Scientist: The target is a DZIP3-like HEPN domain-containing protein from Mytilus: MALSKVAAMPSLTEEETNFLRFANLLIRISPKAVRIVFDKYFQPCGLNVVLTQSKGKLEFLNQRKILNKSQMDLLYPSQGNSKSSDMDLTLMICLLRNLQKMKIEDLLPAAALISEEADLSRIKYYRNWIAHNTDGYIDKQDFLAMWINVCEVNPHVFN

The starting binder is: QEEEWSREELEERLEEVAEKLEEIFEGLDEESSGSSSSSSSSSSRARRKLQQIYERFRALAKDPEALQRMIRKLEEILN

The two are predicted to dock like this:
């Protein structure tokens, strides 16, 4: 898209603003909230204990290209231990789903379904959506609907 | 109150906003589970849009008042 209107674009359009707000929510903010949930589930045994015990399973996921090399390097660093503070949203959800057996679905849950697993599923869905399905524009109606689904129906993660 | 920022304050706030934008940019680079498509990924479109916004932002370096207004807008969005 060749936008070359000279001096016309010092500011952001409403749709660009909506894109940035939603991307910020899913890429910067949501991982912090999900990390609190992640730590709750991995802290009793210890993250690195669980990762050591699960290495065979995680290597299988890597062979199936469910986890990439960069993710495996975070999980099994050459020096030091893996920390949840180094993980992004995608990796944390993958571990919750596969190592803590949480039912985190690929499809958007029904709006009436209120649970921690549904909240995580909504976050996973919209994180994938923002990365794959937008041209960097979100109209007002879509933005409000999606924002409500993530922020207002998602108290288990953002509260 | 629309106070004009000092050059030092402008640069500091610019750096902070840029760090947040870079964090989003890097997060959009991640592959989803079971996907390793490379050349024409739709994540590339979101990253390209963010890159375009960043380049518009950098183009304002010659206009401190416009840059300050953009930084305030980005802070409102990102904070």
């Amino acid at each position: 898209m060749a936008l070359s209107k000279v001096a016309a674009m010092p500011s952001l359009t409403e749709e660009e603003t909506n894109f940035l707000r939603f991307a910020n929510l899913l890429i910067r903010i949501s991982p912090k909230a999900v990390r609190i949930v992640f730590d709750k589930y991995f802290q009793p045994c210890g993250l690195n204990v669980v990762l050591t015990q699960s290495k065979g399973k995680l290597e299988f996921l890597n062979q199936r290209k469910i986890l990439n090399k960069s993710q495996m390097d975070l999980l099994y660093p050459s020096q030091g231990n893996s920390k949840s503070s180094d993980m992004d949203l995608t990796l944390m959800i993958c571990l919750l789903r596969n190592l803590q057996k949480m039912k985190i679905e690929d499809l958007l849950p029904a709006a009436a379904l209120i649970s921690e697993e549904a909240d995580l599923s909504r976050i996973k869905y919209y994180r994938n959506w923002i990365a794959h399905n937008t041209d960097g524009y979100i109209d007002k109606q879509d933005f409000l609907a999606m924002w409500i689904n993530v922020c207002e129906v998602n108290p288990h993660v953002f509260n | 109150q629309e106070e004009e920022w000092s050059r030092e304050e402008l640069e500091e706030r610019l750096e902070e906003v840029a760090e947040k934008l870079e964090e989003i940019f890097e997060g959009l680079d991640e592959e989803s589970s079971g996907s390793s498509s490379s050349s024409s990924s739709s994540s590339s479109r979101a990253r390209r849009k963010l890159q375009q916004i960043y380049e518009r932002f950098r183009a304002l370096a010659k206009d401190p008042e416009a840059l300050q207004r953009m930084i305030r807008k980005l802070e409102e969005i990102l904070n």

All structures and binding outcomes here are predicted rather than measured.

If binder leucine 28 to arginine is the only change, does binding stay the same?

Colleague: No, predicted binding falls sharply. Leu28, in helix 1, rests against target Ile27 and Ala131. Arginine touches target Phe19 and Ile27 and hydrogen-bonds to the Ile130 backbone, but binder Arg45 loses its salt bridge to target Asp135. This nonpolar patch probably accommodates a charge poorly.

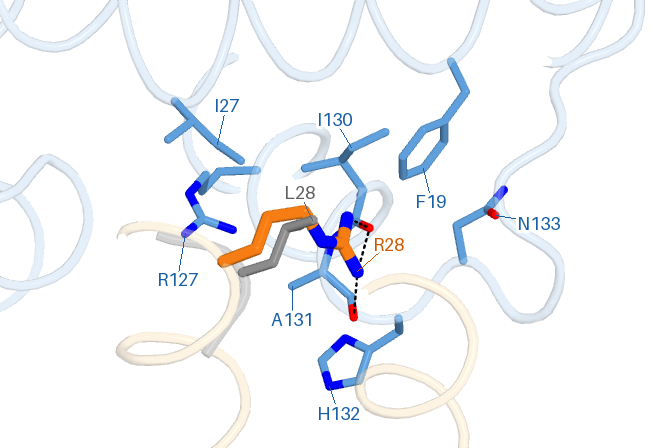
Leucine 28 to arginine, with the old side chain gray, the new one orange and target residues, including Phe19, Ile27, Ile130 and Ala131, blue. Here and below, any dashes link polar atoms that lie close in one sampled model; the description keeps to bonds found in a majority of the models.

Scientist: True or false: serine 33 to isoleucine with leucine 78 to threonine outperforms the parent, meaning the best design so far.

Colleague: False, they roughly tie in the predictions. In helix 1, Ser33 only grazes the target, whereas isoleucine meets target Leu89, Thr90, Ile93, Lys124 and Arg127. In helix 3, Thr78 still touches target Asn24 but loses the backbone hydrogen bond to it. Gains and losses may cancel.

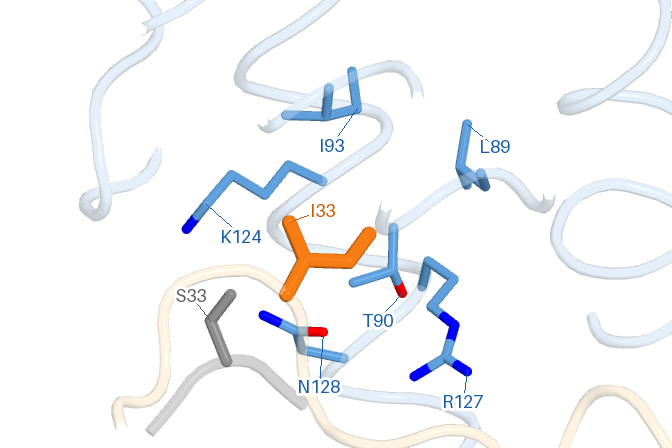
Serine 33 to isoleucine near target Leu89, Ile93 and Arg127, with the old binder laid onto the new pose.

Scientist: What is the verdict on serine 42 to glutamine?

Colleague: Neutral; computed binding is flat. Ser42, in helix 2, touches target His132, while glutamine finds no lasting partner. That contact seems dispensable.

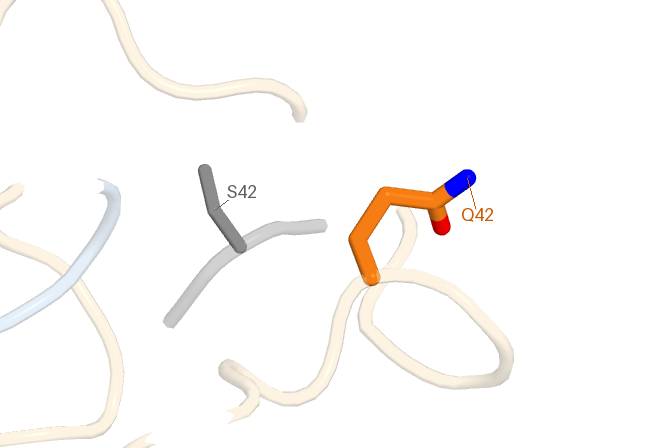
Serine 42 to glutamine, with the old binder laid onto the new pose and no target residue near enough to draw.

Scientist: Is glutamate 76 to glutamine better, worse or the same as the parent?

Colleague: About the same, as modelled. Removing this helix 3 charge breaks a salt bridge with target Arg21, while binder Leu28 picks up target Ile130. The bridge may contribute little, or its loss may be offset.

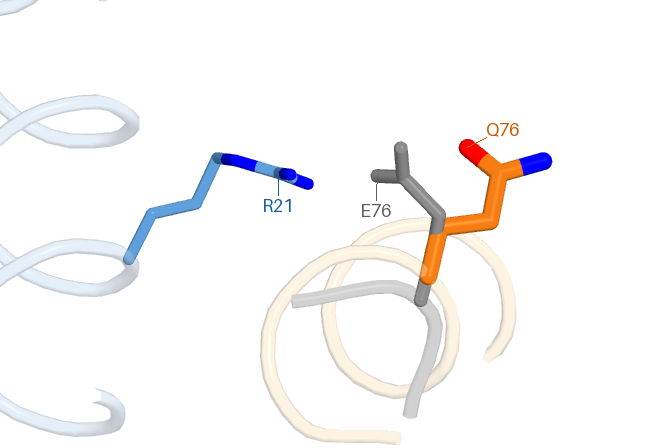
Glutamate 76 to glutamine beside target Arg21.

Scientist: Is glutamate 30 to isoleucine an improvement or a regression?

Colleague: Neither; predicted binding is on par. Glu30, in helix 1, lies near target Asp88, which is also negative. Isoleucine removes that pairing and touches target His132 instead, so the repulsion is probably a minor burden.

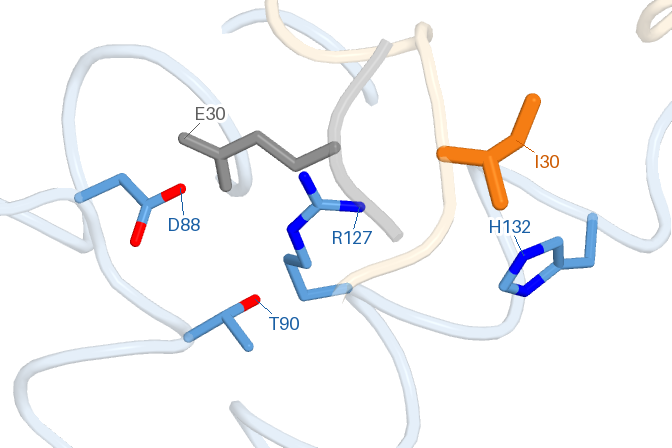
Glutamate 30 to isoleucine near target Asp88 and His132.

Scientist: With only leucine 78 to tryptophan, does binding hold steady?

Colleague: No, it is expected to drop steeply. The backbone of Leu78 hydrogen-bonds to target Asn24 and Arg28. Tryptophan still touches Asn24, but those bonds vanish. Its bulky ring may displace the end of helix 3, whereas the smaller threonine keeps the Arg28 bond.

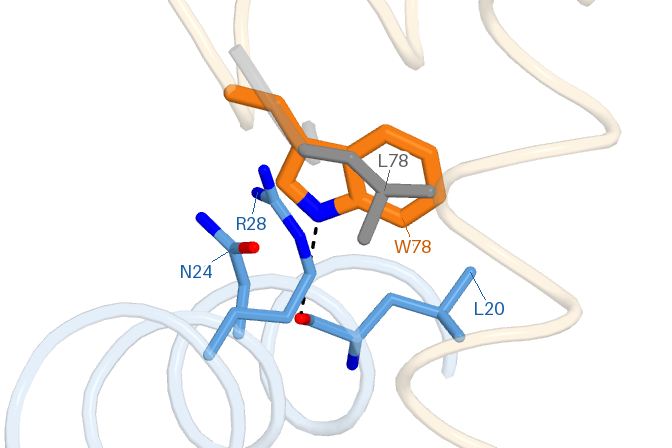
Leucine 78 to tryptophan near target Leu20, Asn24 and Arg28.

Scientist: True or false: glutamine 52 to arginine with arginine 56 to lysine beats the parent.

Colleague: True, it is predicted to bind better, and it replaces the starting design as parent. Both positions are in helix 2. Lys56 keeps arginine's salt bridge to target Glu16 and hydrogen bond to the Ser11 backbone, and adds contact with Pro10. Position 52 has no stable partner before or after.

The pose also shifts, bringing binder Phe25 against target Phe19 and Leu20, and binder Ile24 against target Ala23. This nonpolar packing may explain the gain, though neither change can take the credit alone.

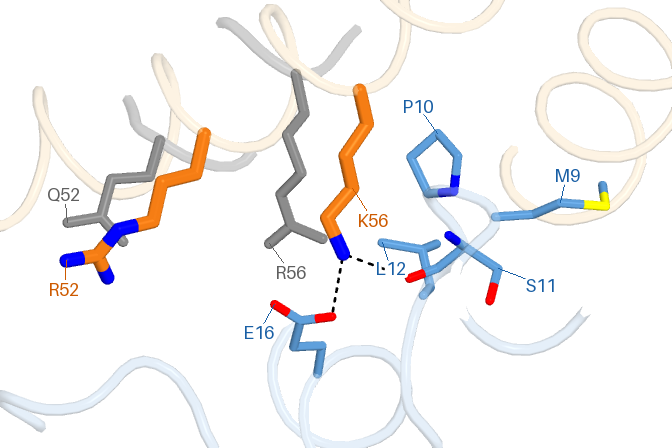
Arginine 56 to lysine and glutamine 52 to arginine, with target Pro10, Ser11 and Glu16.

Scientist: What verdict goes to serine 32 to phenylalanine with isoleucine 77 to glutamine?

Colleague: Unfavourable; modelled binding goes down. In helix 1, Phe32 lies against target Ala131 and His132, where serine only brushes Ala131. In helix 3, Gln77 keeps isoleucine's contacts with target Thr17 and Arg21 but loses Leu20. A polar amide may suit that spot poorly, though either change could be responsible.

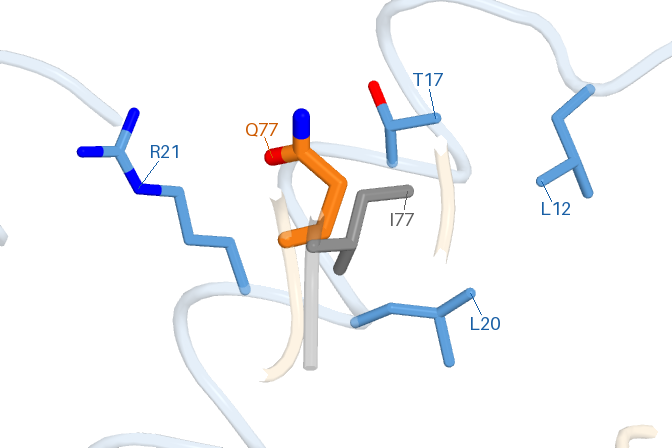
Isoleucine 77 to glutamine near target Thr17, Leu20 and Arg21.

Scientist: Is lysine 20 to arginine with leucine 21 to isoleucine better, worse or the same?

Colleague: Worse, by prediction. In helix 1, Arg20 leaves a positive charge beside target Arg28, just as lysine does, and Ile21 gives up leucine's faint touch on target Leu20. These small differences don't explain the decline.

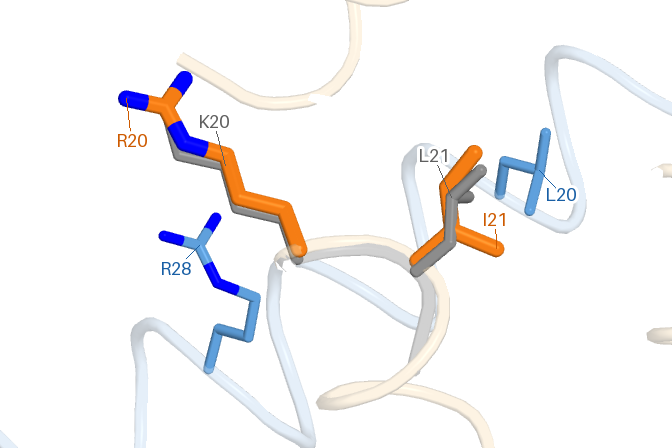
Lysine 20 to arginine and leucine 21 to isoleucine, with target Leu20 and Arg28.

Scientist: Is lysine 49 to glutamine with leucine 60 to tyrosine an improvement or a regression?

Colleague: Neither; computed binding is level. Both sit in helix 2. In this parent, Lys49 touches target Phe19 and the loop from Thr134 to Gly136, and hydrogen-bonds to the Asn133 backbone. Glutamine keeps only Phe19. Tyr60 trades leucine's contact with target Pro10 for Met9 and Ser11, including a hydrogen bond to the Met9 backbone, which may compensate.

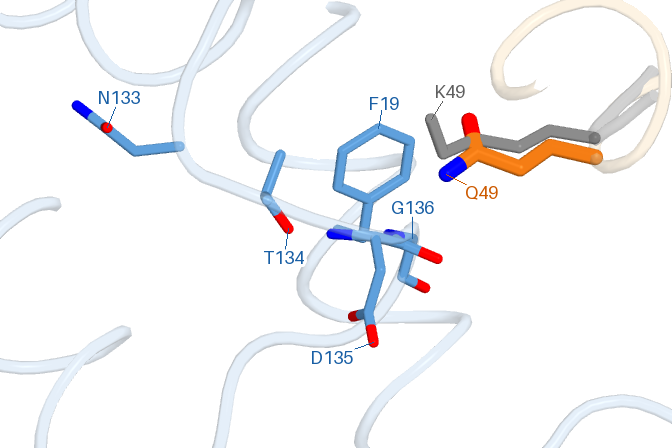
Lysine 49 to glutamine near target Phe19 and Asn133 through Gly136.

Scientist: If leucine 50 to isoleucine is the only difference, is binding unchanged?

Colleague: No, predicted binding decreases. Leu50, in helix 2, has no consistent target contact, and isoleucine merely skims target Phe19 and Leu20. However, binder Phe25 loses its hold on those residues, and binder Ile24 leaves target Ala23. Branching closer to the backbone may disturb how the neighbouring helix sits.

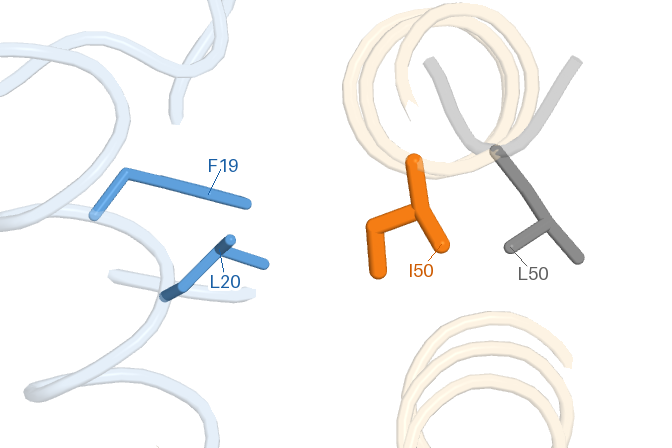
Leucine 50 to isoleucine near target Phe19 and Leu20.

Scientist: True or false: the lysine 49 to isoleucine mutant outperforms the parent.

Colleague: True in the predictions, and it becomes the parent. Isoleucine gives up the hydrogen bond to target Asn133 but stays against Phe19, Asp135 and Gly136. Binder Arg52 now touches and hydrogen-bonds to target Tyr137. A compact nonpolar side chain probably suits the Phe19 ring better than lysine does, and may let Arg52 settle.

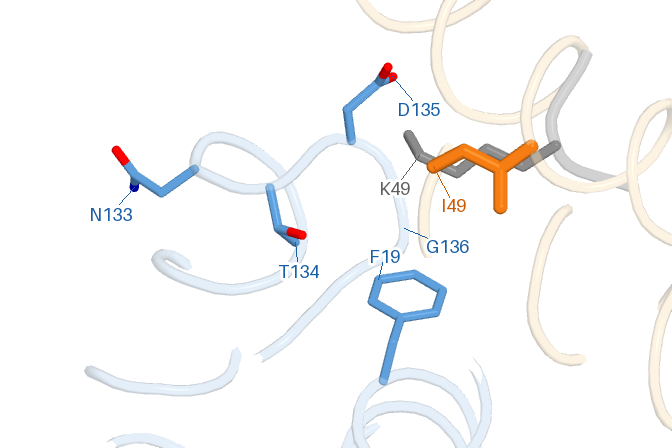
Lysine 49 to isoleucine near target Phe19, Asp135 and Gly136.

Scientist: What is the verdict on glycine 34 to glutamate?

Colleague: Neutral; expected binding hardly moves. This loop glycine has no regular partner, and glutamate puts a negative charge near target Asp88. The loop may be flexible enough to soften the repulsion.

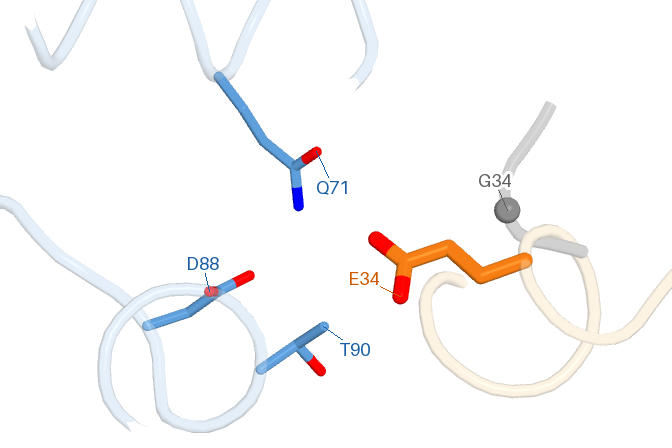
Glycine 34 to glutamate near target Gln71, Asp88 and Thr90.

Scientist: Is glycine 27 to isoleucine with isoleucine 53 to serine better, worse or the same?

Colleague: Far worse, as modelled. In helix 1, the new isoleucine presses against target Ile27, which glycine scarcely reaches. In helix 2, Ser53 loses isoleucine's contact with target Leu20. The pose moves, separating binder Phe25 from target Phe19 and binder Leu28 from target Ile130. Lost packing at position 53, added bulk at 27, or both could be the cause.

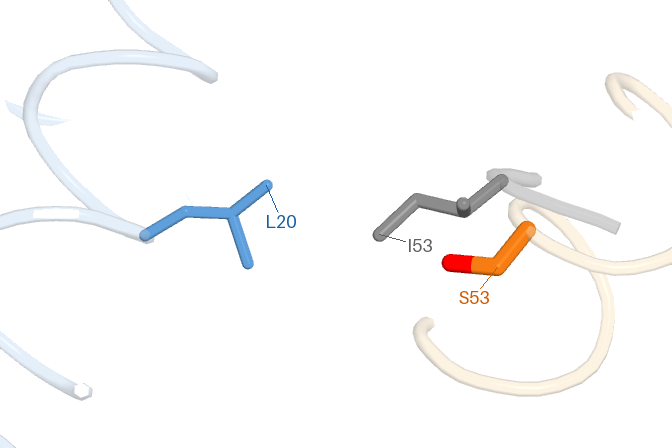
Isoleucine 53 to serine beside target Leu20.

Scientist: Is glutamate 23 to glutamine with leucine 74 to arginine an improvement or a regression?

Colleague: A large predicted regression. In the parent, Glu23 in helix 1 forms a salt bridge with target Arg28, and Leu74 in helix 3 touches target Leu12. The mutant cannot be placed reliably, so its contacts are unknown. Removing the bridge and putting a charge at a nonpolar contact could each hurt.

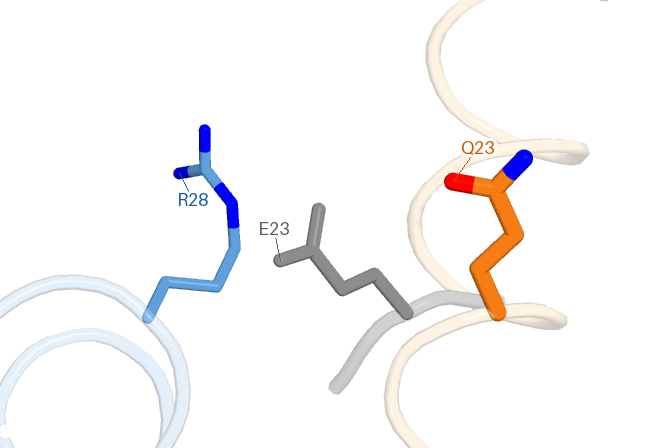
Glutamate 23 to glutamine beside target Arg28, with the mutant laid onto the parent's pose.

Scientist: With lysine 73 to valine alone, does binding stay the same?

Colleague: Yes, predicted binding is about equal. Lys73, in helix 3, sits near the positive target Arg21. Valine removes that like-charge pairing but only grazes target Leu12 and Thr17, apparently too lightly to matter.

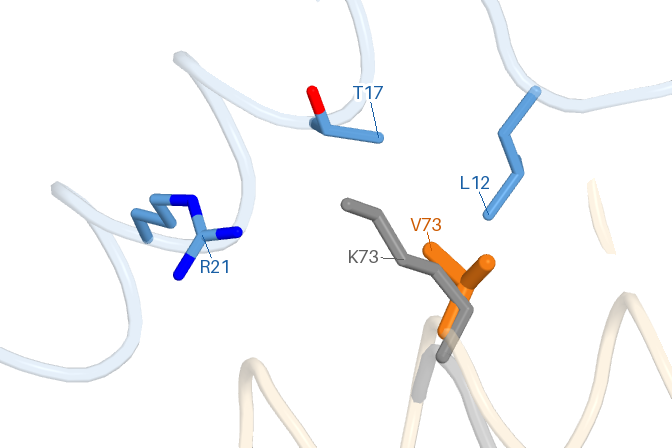
Lysine 73 to valine near target Leu12, Thr17 and Arg21.

Scientist: Which design is best overall?

Colleague: The one carrying lysine 49 to isoleucine, glutamine 52 to arginine and arginine 56 to lysine. It is predicted to bind better than the start, with a confidently modelled interface: QEEEWSREELEERLEEVAEKLEEIFEGLDEESSGSSSSSSSSSSRARRILQRIYEKFRALAKDPEALQRMIRKLEEILN

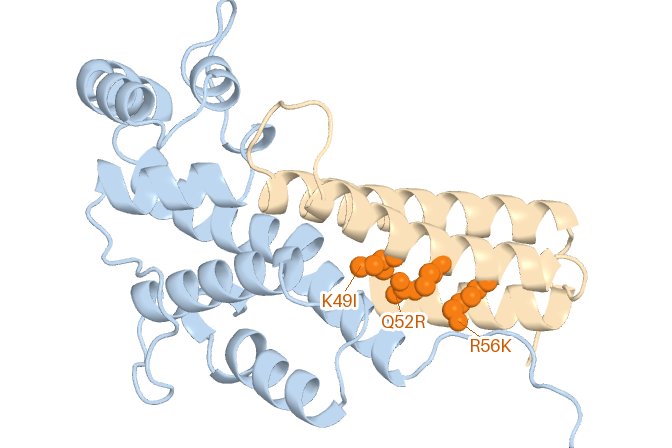
The final complex, with the target pale blue, the binder pale orange and side chains that differ from the start as orange spheres.

Scientist: What does this target want from a binder?

Colleague: The predictions favour nonpolar side chains over target Phe19, Leu20, Ala23 and Ile27, supplied by binder Ile24, Phe25, Leu28, Ile49, Ile53 and Ile77. Binder Leu60, Met70 and Leu74 extend that cover to target Met9, Pro10 and Leu12.

Complementary charges surround the patch. Binder Glu23 pairs with target Arg28, binder Lys56 with target Glu16, and binder Arg48 and Arg52 with target Asp135.

The predictions disfavour arginine at binder position 28, tryptophan at 78 and isoleucine at 50. Polar replacements at 53, 74 and 77 also look risky, though each comes paired with another change. Easing like-charge pairings at 30 or 73 brings no clear predicted gain, so preserving the nonpolar packing appears to matter more.